# Replacements in a nanobody modelled against a Coprobacillaceae Hpt domain-containing protein

Target, an Hpt domain-containing protein from Coprobacillaceae: MNLKEAYQQFGGDYQGVMTRLQNEEMITRLAKKFIDDESYQSLKENLEKNNIDEAFRFVHTLKGICSNFGFNDLYESSCLLTEELRNRQTEHVEEYFKKITNDYEKVIQALKQLD

Starting nanobody (VHH): QVQLVESGGGLVQAGGSLRLSCAASGRTNDIILMGWFRQAPGKEREFVAAIDAIGGETYYADSVKGRFTISRDNAKNTVYLQMNSLKPEDTAVYYCAAIGPGPSDDDDGFFKLYWGQGTQVTVSS

The two are predicted to dock like this:
């Protein structure tokens, strides 16, 4: 799977990341570092413990990574939970985290298939 | 939190050579990639070359492959761009760039793109 196909699979902005960074090999290597990123797992753990301030920090981190690399679907789902937790609301946390999990798994699966 | 300072620009005749340097200072242990972009008058900034901080793997734009060589001195946190066989089309402001995790106090965690001030390279006919 090439980089363009991976971005299409996980709902990313391939043209945006190419415009910003321009080199496909470099983008591929940098994006694959996301496989080892701990923000999602840390977010999950802190939500399970009801540690809202820490959960906010990790989803905010996840959102920023997604913005930089054009992981648009995951960026949008991260924005939803970021704003919920910024306002210390919990009504939609389970719904928004489920969206994040789905989008996150799509990104990870596609990045693992990159050569 | 990371500062980048370029040097080595100047005026050179076509076919000549220049060596650019970029020294990084500040919180440099989080940098994962350093490289060079350039911007010619009236054009968008374009990627030139990069070197990763871990494996030393290098990346080049097609327009400079075989003419430019990027290298790194880990002891000095400095990257170099050796530019050979220069063409008038290489005339631009050359910017050093670095990529690393965003080390903000809020742990925003963004991969942050840091830029130097730029150094002018002018290649005359």
């Amino acid at each position: 799977m090439n980089l363009k196909e991976a971005y299409q699979q996980f709902g990313g902005d391939y043209q945006g990341v190419m415009t910003r960074l321009q080199n496909e090999e470099m983008i591929t290597r940098l994006a694959k570092k996301f496989i080892d990123d701990e923000s999602y797992q840390s977010l999950k753990e802190n939500l399970e413990k009801n540690n809202i301030d820490e959960a906010f920090r990790f989803v905010h981190t996840l959102k920023g990574i997604c913005s930089n690399f054009g992981f648009n679907d995951l960026y949008e789902s991260s924005c939803l939970l970021t704003e919920e937790l910024r306002n210390r609301q919990t009504e939609h946390v389970e719904e928004y985290f489920k969206k994040i999990t789905n989008d996150y798994e799509k990104v990870i699966q596609a990045l693992k298939q990159l050569d | 939190q990371v500062q980048l300072v370029e040097s080595g620009g100047g005026l050179v005749q076509a076919g000549g050579s220049l060596r650019l340097s970029c020294a990084a200072s500040g919180r440099t242990n989080d940098i994962i990639l350093m490289g060079w972009f350039r911007q010619a008058p009236g054009k968008e900034r374009e990627f030139v070359a990069a070197i990763d901080a871990i494996g030393g793997e290098t990346y080049y734009a097609d327009s400079v492959k075989g003419r430019f060589t990027i290298s790194r001195d880990n002891a000095k946190n400095t990257v170099y761009l050796q530019m050979n066989s220069l063409k008038p089309e290489d005339t631009a402001v050359y910017y050093c760039a670095a990529i690393g995790p965003g080390p903000s106090d809020d742990d925003d965690g963004f991969f942050k793109l840091y830029w130097g001030q730029g150094t002018q390279v002018t290649v005359s006919s």

Residues were numbered sequentially along each chain, not by an antibody scheme. The site was largely helical. In the starting model, binder framework residues R45 and F47 made backbone hydrogen bonds to target Q22, and CDR1 rested on target M26. CDR2 lay along target E25, M26, R29 and K33, while CDR3 reached target G64 and N68.

All structures and binding effects were predicted by computation, and none was measured. Each mutant was made from, and compared with, the best design up to that point, termed the current lead.

## CDR3 side chains

D107T left the score essentially unchanged and was not retained. Neither aspartate nor threonine made a persistent contact with the target, so the lost charge apparently had little role in this pose.

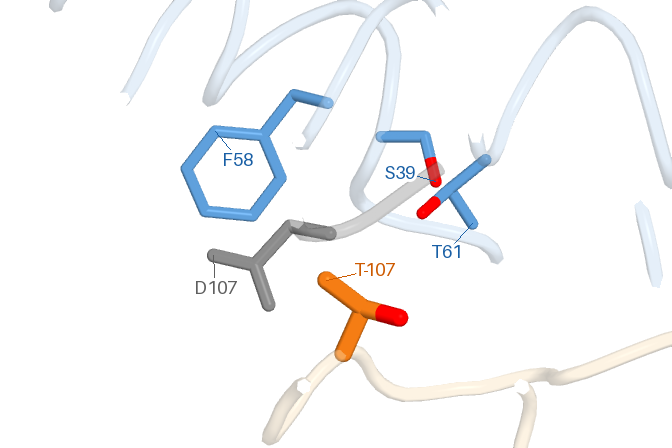
D107T near target S39, F58 and T61, with the old binder overlaid on the new pose (old side chain gray, new side chain orange, target residues blue). These views use one predicted model apiece and draw its polar contacts as dashes; the text counts only contacts that most of the models share.

I99S was disfavored by the calculation and was dropped. The isoleucine had grazed target L21 and L30, whereas serine found no lasting partner. Even light nonpolar cover of these leucines may have been useful.

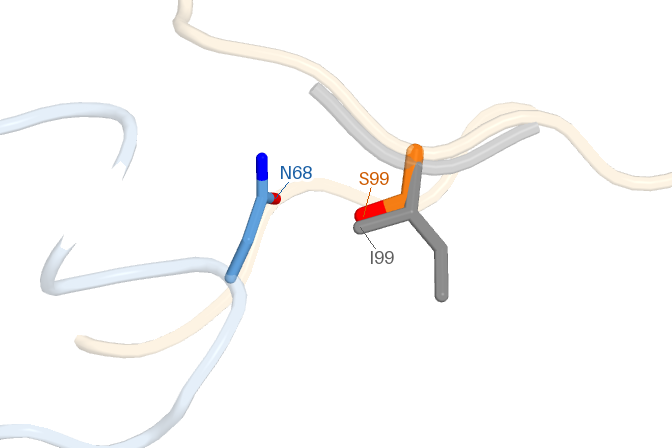
I99S and target N68, with the old binder overlaid on the new pose.

## CDR2 and the target helix around R29

Y59N was inferior by the score. The tyrosine had lain against target E25, M26 and R29; asparagine kept the M26 contact and hydrogen-bonded to the other two. These bonds probably did not repay the loss of a broad ring resting on three long side chains, and the tyrosine was kept.

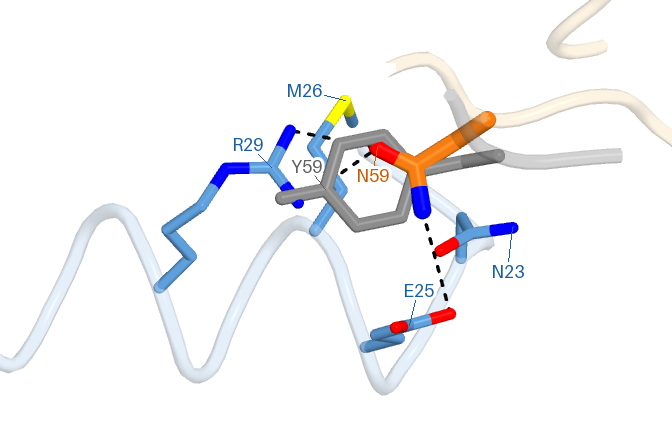
Y59N with target N23, E25, M26 and R29.

The calculation was indifferent to E57S, so the starting design remained the current lead. A salt bridge to target R29 became a hydrogen bond to the same residue, suggesting that a neutral polar group sufficed at this position.

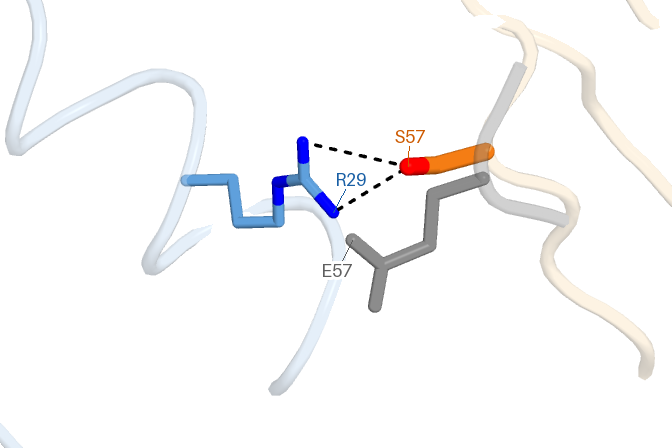
E57S beside target R29.

G55D was expected to help, and this mutant became the current lead. Glycine had made no stable contact, but aspartate formed a salt bridge with target R29. Elsewhere, binder F110 gained packing against target H60. A carboxylate beside this basic stretch of helix was a plausible source of the gain.

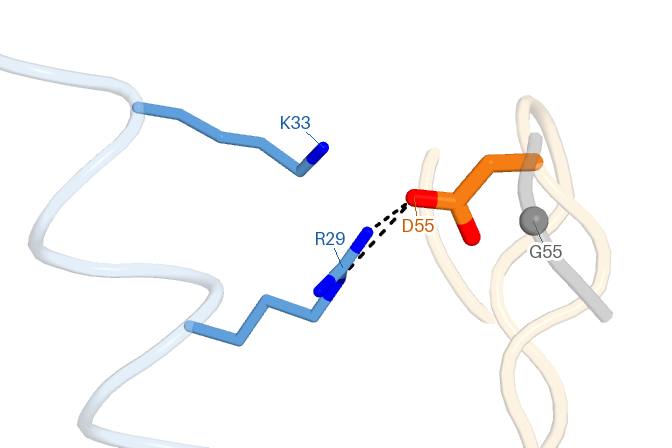
G55D with target R29 and K33.

I54S, added to G55D, was superior by the score and was carried forward. Although I54 had leaned on target K33 in the starting model, it had no persistent contact in the current lead. Serine hydrogen-bonded to that lysine, whose amino group suits a hydroxyl better than a hydrocarbon.

The pose also shifted. Binder I32 met target L30, binder F37 met target Q22, and binder G102 made a backbone hydrogen bond to target N68. Binder F110 left target H60 and T61, and binder F111 left target I65. The benefit may therefore have reflected the rearrangement as well as the serine's bond.

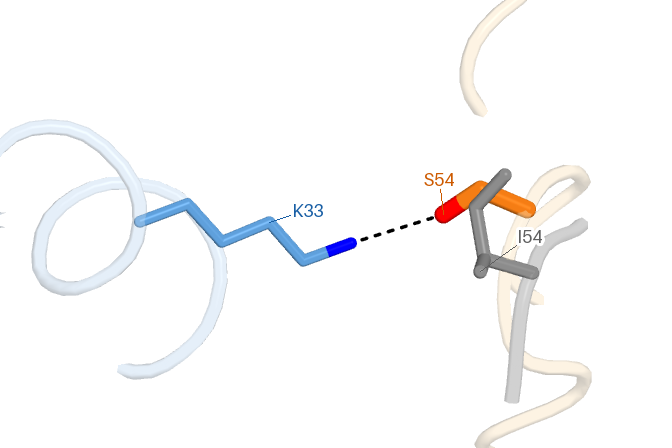
I54S beside target K33.

## The middle and end of CDR3

The calculation favored D107T/L113I, which joined G55D/I54S in the current lead. T107 brushed target Y75, where aspartate had lacked a partner, and I113 rested against target R20 as leucine had. Binder Y60 gained a backbone hydrogen bond to target N23, while binder F37 lost its contact with target Q22. These modest changes did not clearly explain the result. D107T alone had been neutral, but before the pose shifted, so neither replacement could be given the credit.

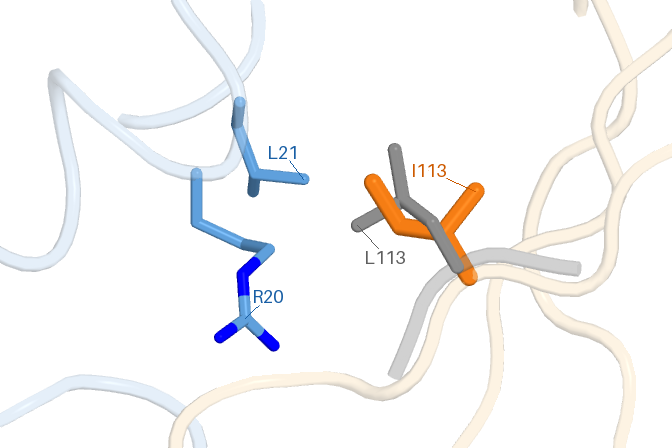
L113I with target R20 and L21.

D105G/D106S was expected to hurt and was not adopted. D105 had formed salt bridges with target K63 and R86 and a hydrogen bond with target H60; glycine only skimmed target K63 and Y75. Binder position 106 exchanged a marginal contact with target Y75 for a backbone hydrogen bond to target S67. Removing the carboxylate from a basic cluster was a likely cost, although the two replacements were not separated.

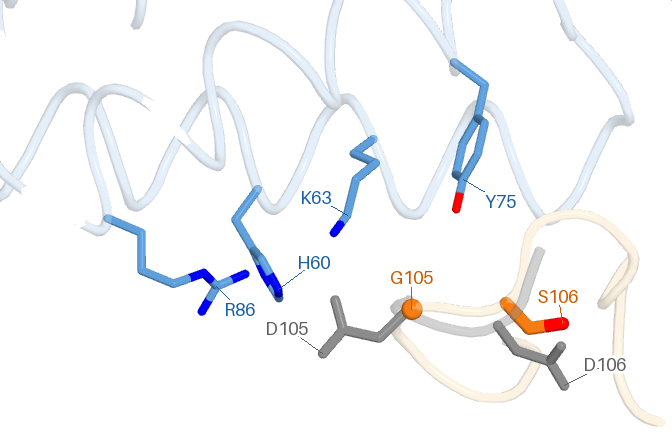
D105G/D106S with target H60, K63, Y75 and R86.

## CDR1, its neighboring loops and the surface around target L30

L33F scored as inferior to the current lead, which was kept. Both side chains packed against target M26 and L30, and binder F111 gained a contact with target L30. The contacts offered no clear explanation, though the larger ring may have fitted less well than leucine.

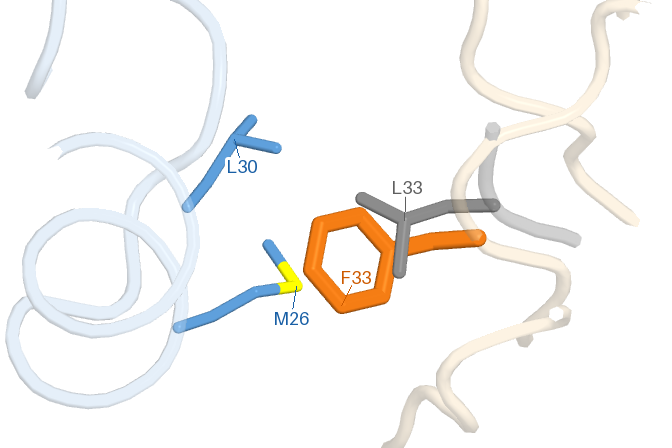
L33F with target M26 and L30.

L33F/D106S was strongly disfavored and was discarded. F33 again kept the leucine's partners, and binder F111 again reached target L30. S106 made backbone hydrogen bonds to target S67 and Y75, where aspartate had only grazed the latter. However, the main-chain hydrogen bond between binder F111 and target N68 disappeared. The larger penalty than for L33F alone suggested that D106S added a cost in this background, despite its new bonds.

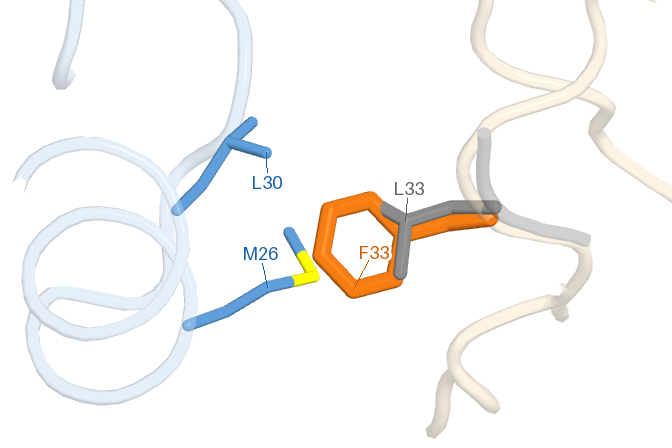
L33F in the L33F/D106S mutant, with target M26 and L30.

D52V/P101L was far inferior by the score and was set aside. Binder position 52 gave up a salt bridge with target K33 for packing against target R29. L101 settled on target F69, whereas proline had lightly touched target N68. Binder D55 switched its salt bridge from target K33 to R29, binder I99 lost target L21, and binder F111 gained a backbone hydrogen bond to target N68. Target K33 thus lost both acidic partners, a plausible cause that this double mutant could not establish.

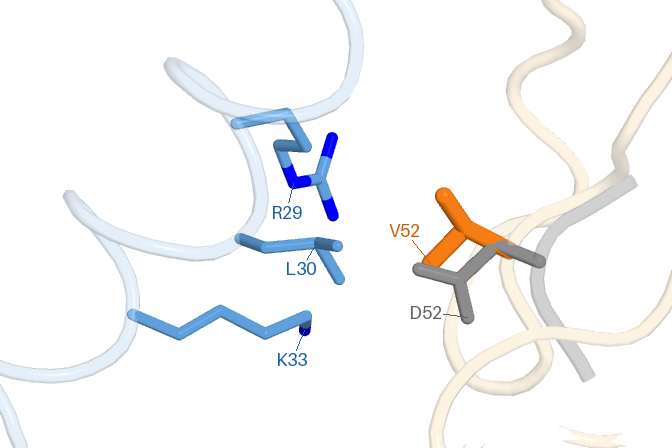
D52V in the D52V/P101L mutant, with target R29, L30 and K33.

The calculation disfavored L33F/P101L, leaving the current lead in place. F33 stayed on target M26 and L30, and L101 packed against target N68 more fully than proline had. Binder D55 again turned from target K33 to R29, while binder F111 gained target L30 but lost its main-chain bond with target N68. The outcome resembled that of L33F alone, so P101L provided no evident rescue.

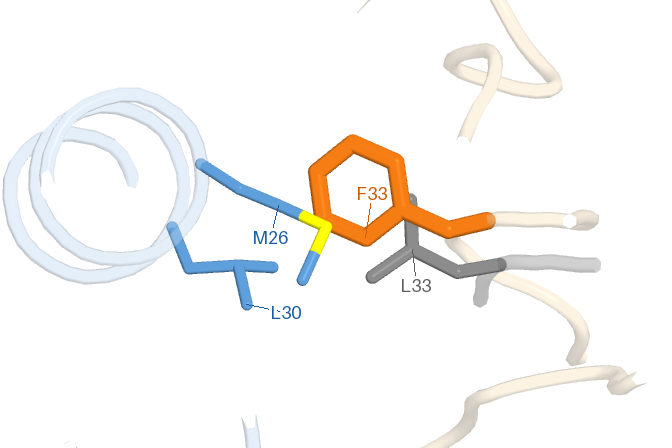
L33F in the L33F/P101L mutant, with target M26 and L30.

I32A/E57T was expected to hurt considerably and was not kept. I32 had packed against target L30, whereas alanine scarcely reached target L30 and K33. T57 brushed target R29, although E57 had no stable partner in the current lead. Binder D55 moved from target K33 to R29, binder Y60 lost its bond to target N23, and binder F111 gained target V17 and L30. Reduced hydrophobic cover at position 32 may have mattered, but neither replacement was tested alone.

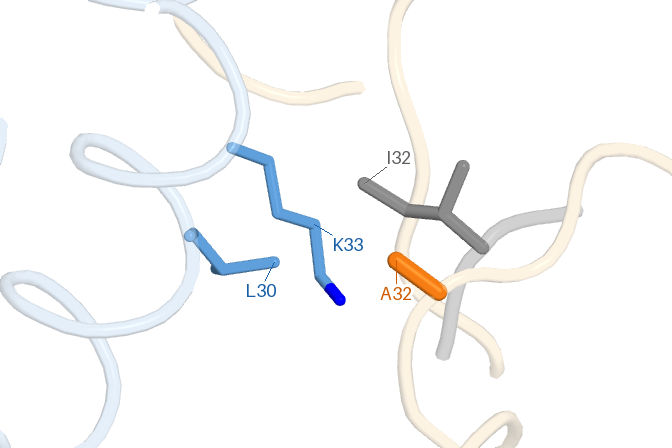
I32A with target L30 and K33.

D52V on its own was heavily disfavored and was rejected. Valine lay against target L30 instead of pairing with target K33. Binder I32 lost target L30, binder G102 lost its bond to target N68, and binder F110 lost target V17. This replacement was thus enough for a large penalty without P101L, probably because nonpolar packing could not stand in for the charge pair.

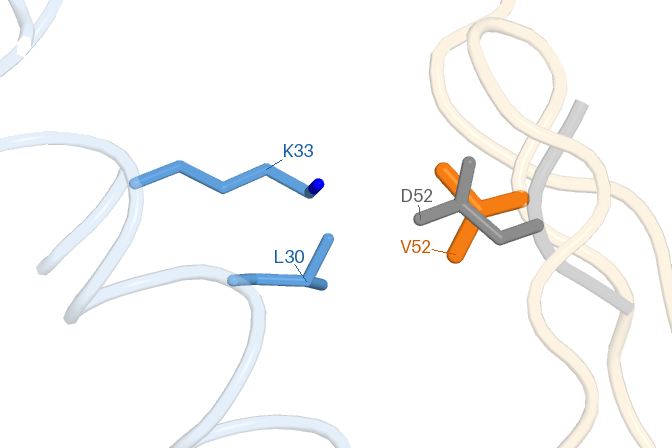
D52V with target L30 and K33.

## The target surfaces around N68 and M26

F110N was markedly inferior by the score and was not carried forward. The phenylalanine had nestled among target D13, G16, V17, R20, F69 and G70, with a main-chain hydrogen bond to target S67. Asparagine held no persistent contact. Binder F111 also lost its backbone bonds to target R20 and N68, and binder I32 lost target L30. The ring appeared to anchor CDR3 in a way that a small polar amide could not.

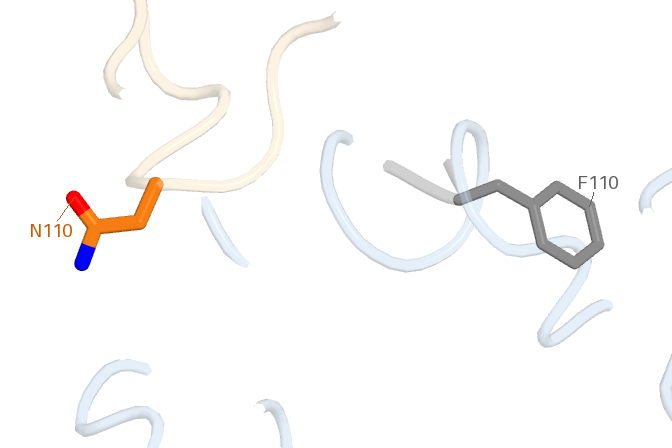
F110N, with the old binder overlaid on the new pose.

For L33M/G102A, the calculation was strongly unfavorable, and the current lead stood. Methionine packed against target M26 and L30 as leucine had, and alanine preserved the glycine's backbone bond to target N68. The contacts did not explain the outcome. A more flexible side chain at position 33 or reduced backbone freedom at position 102 could have contributed.

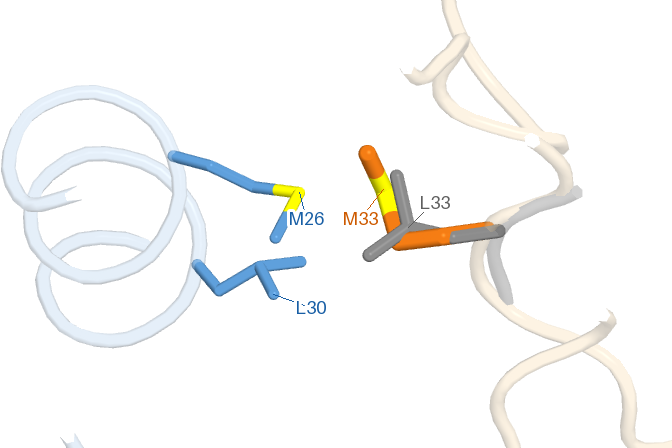
L33M with target M26 and L30.

## The whole interface

The best design, I54S/G55D/D107T/L113I, was far superior to the starting nanobody by the score, and its interface was predicted with confidence.

Final nanobody: QVQLVESGGGLVQAGGSLRLSCAASGRTNDIILMGWFRQAPGKEREFVAAIDASDGETYYADSVKGRFTISRDNAKNTVYLQMNSLKPEDTAVYYCAAIGPGPSDDTDGFFKIYWGQGTQVTVSS

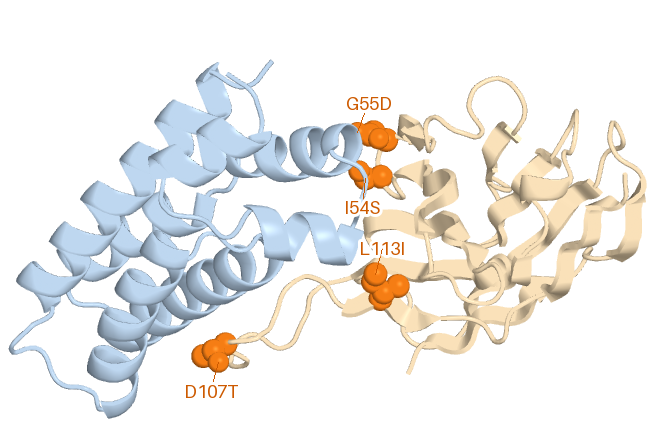
The final complex, with the target pale blue, the binder pale orange and the side chains that differ from the start as orange spheres.

The predictions favored an aromatic anchor at binder position 110, lodged among target V17, R20 and F69. Beside it, binder F111 covered target L21 and F69, and the CDR3 backbone bonded to target R20, S67 and N68. The target's basic patches were best met by acidic or small polar residues: binder D52, S54 and D55 around target K33, and probably binder D105 between target K63 and R86. Along target L21, M26 and L30, the preferred design offered aliphatic I32, L33 and I99 and aromatic F47 and Y59, while its framework backbone bonded to target Q22 and N23.

The calculations argued against removing the charge at binder position 52, placing small polar residues at positions 59, 99 or 110, and enlarging L33 to phenylalanine. Shrinking I32 and replacing G102 or D105 were disfavored only as parts of double mutants. New hydrogen bonds were not enough to improve the prediction when they came at the expense of the binder's Y59 packing, D105 salt bridges or F111 main-chain pairing.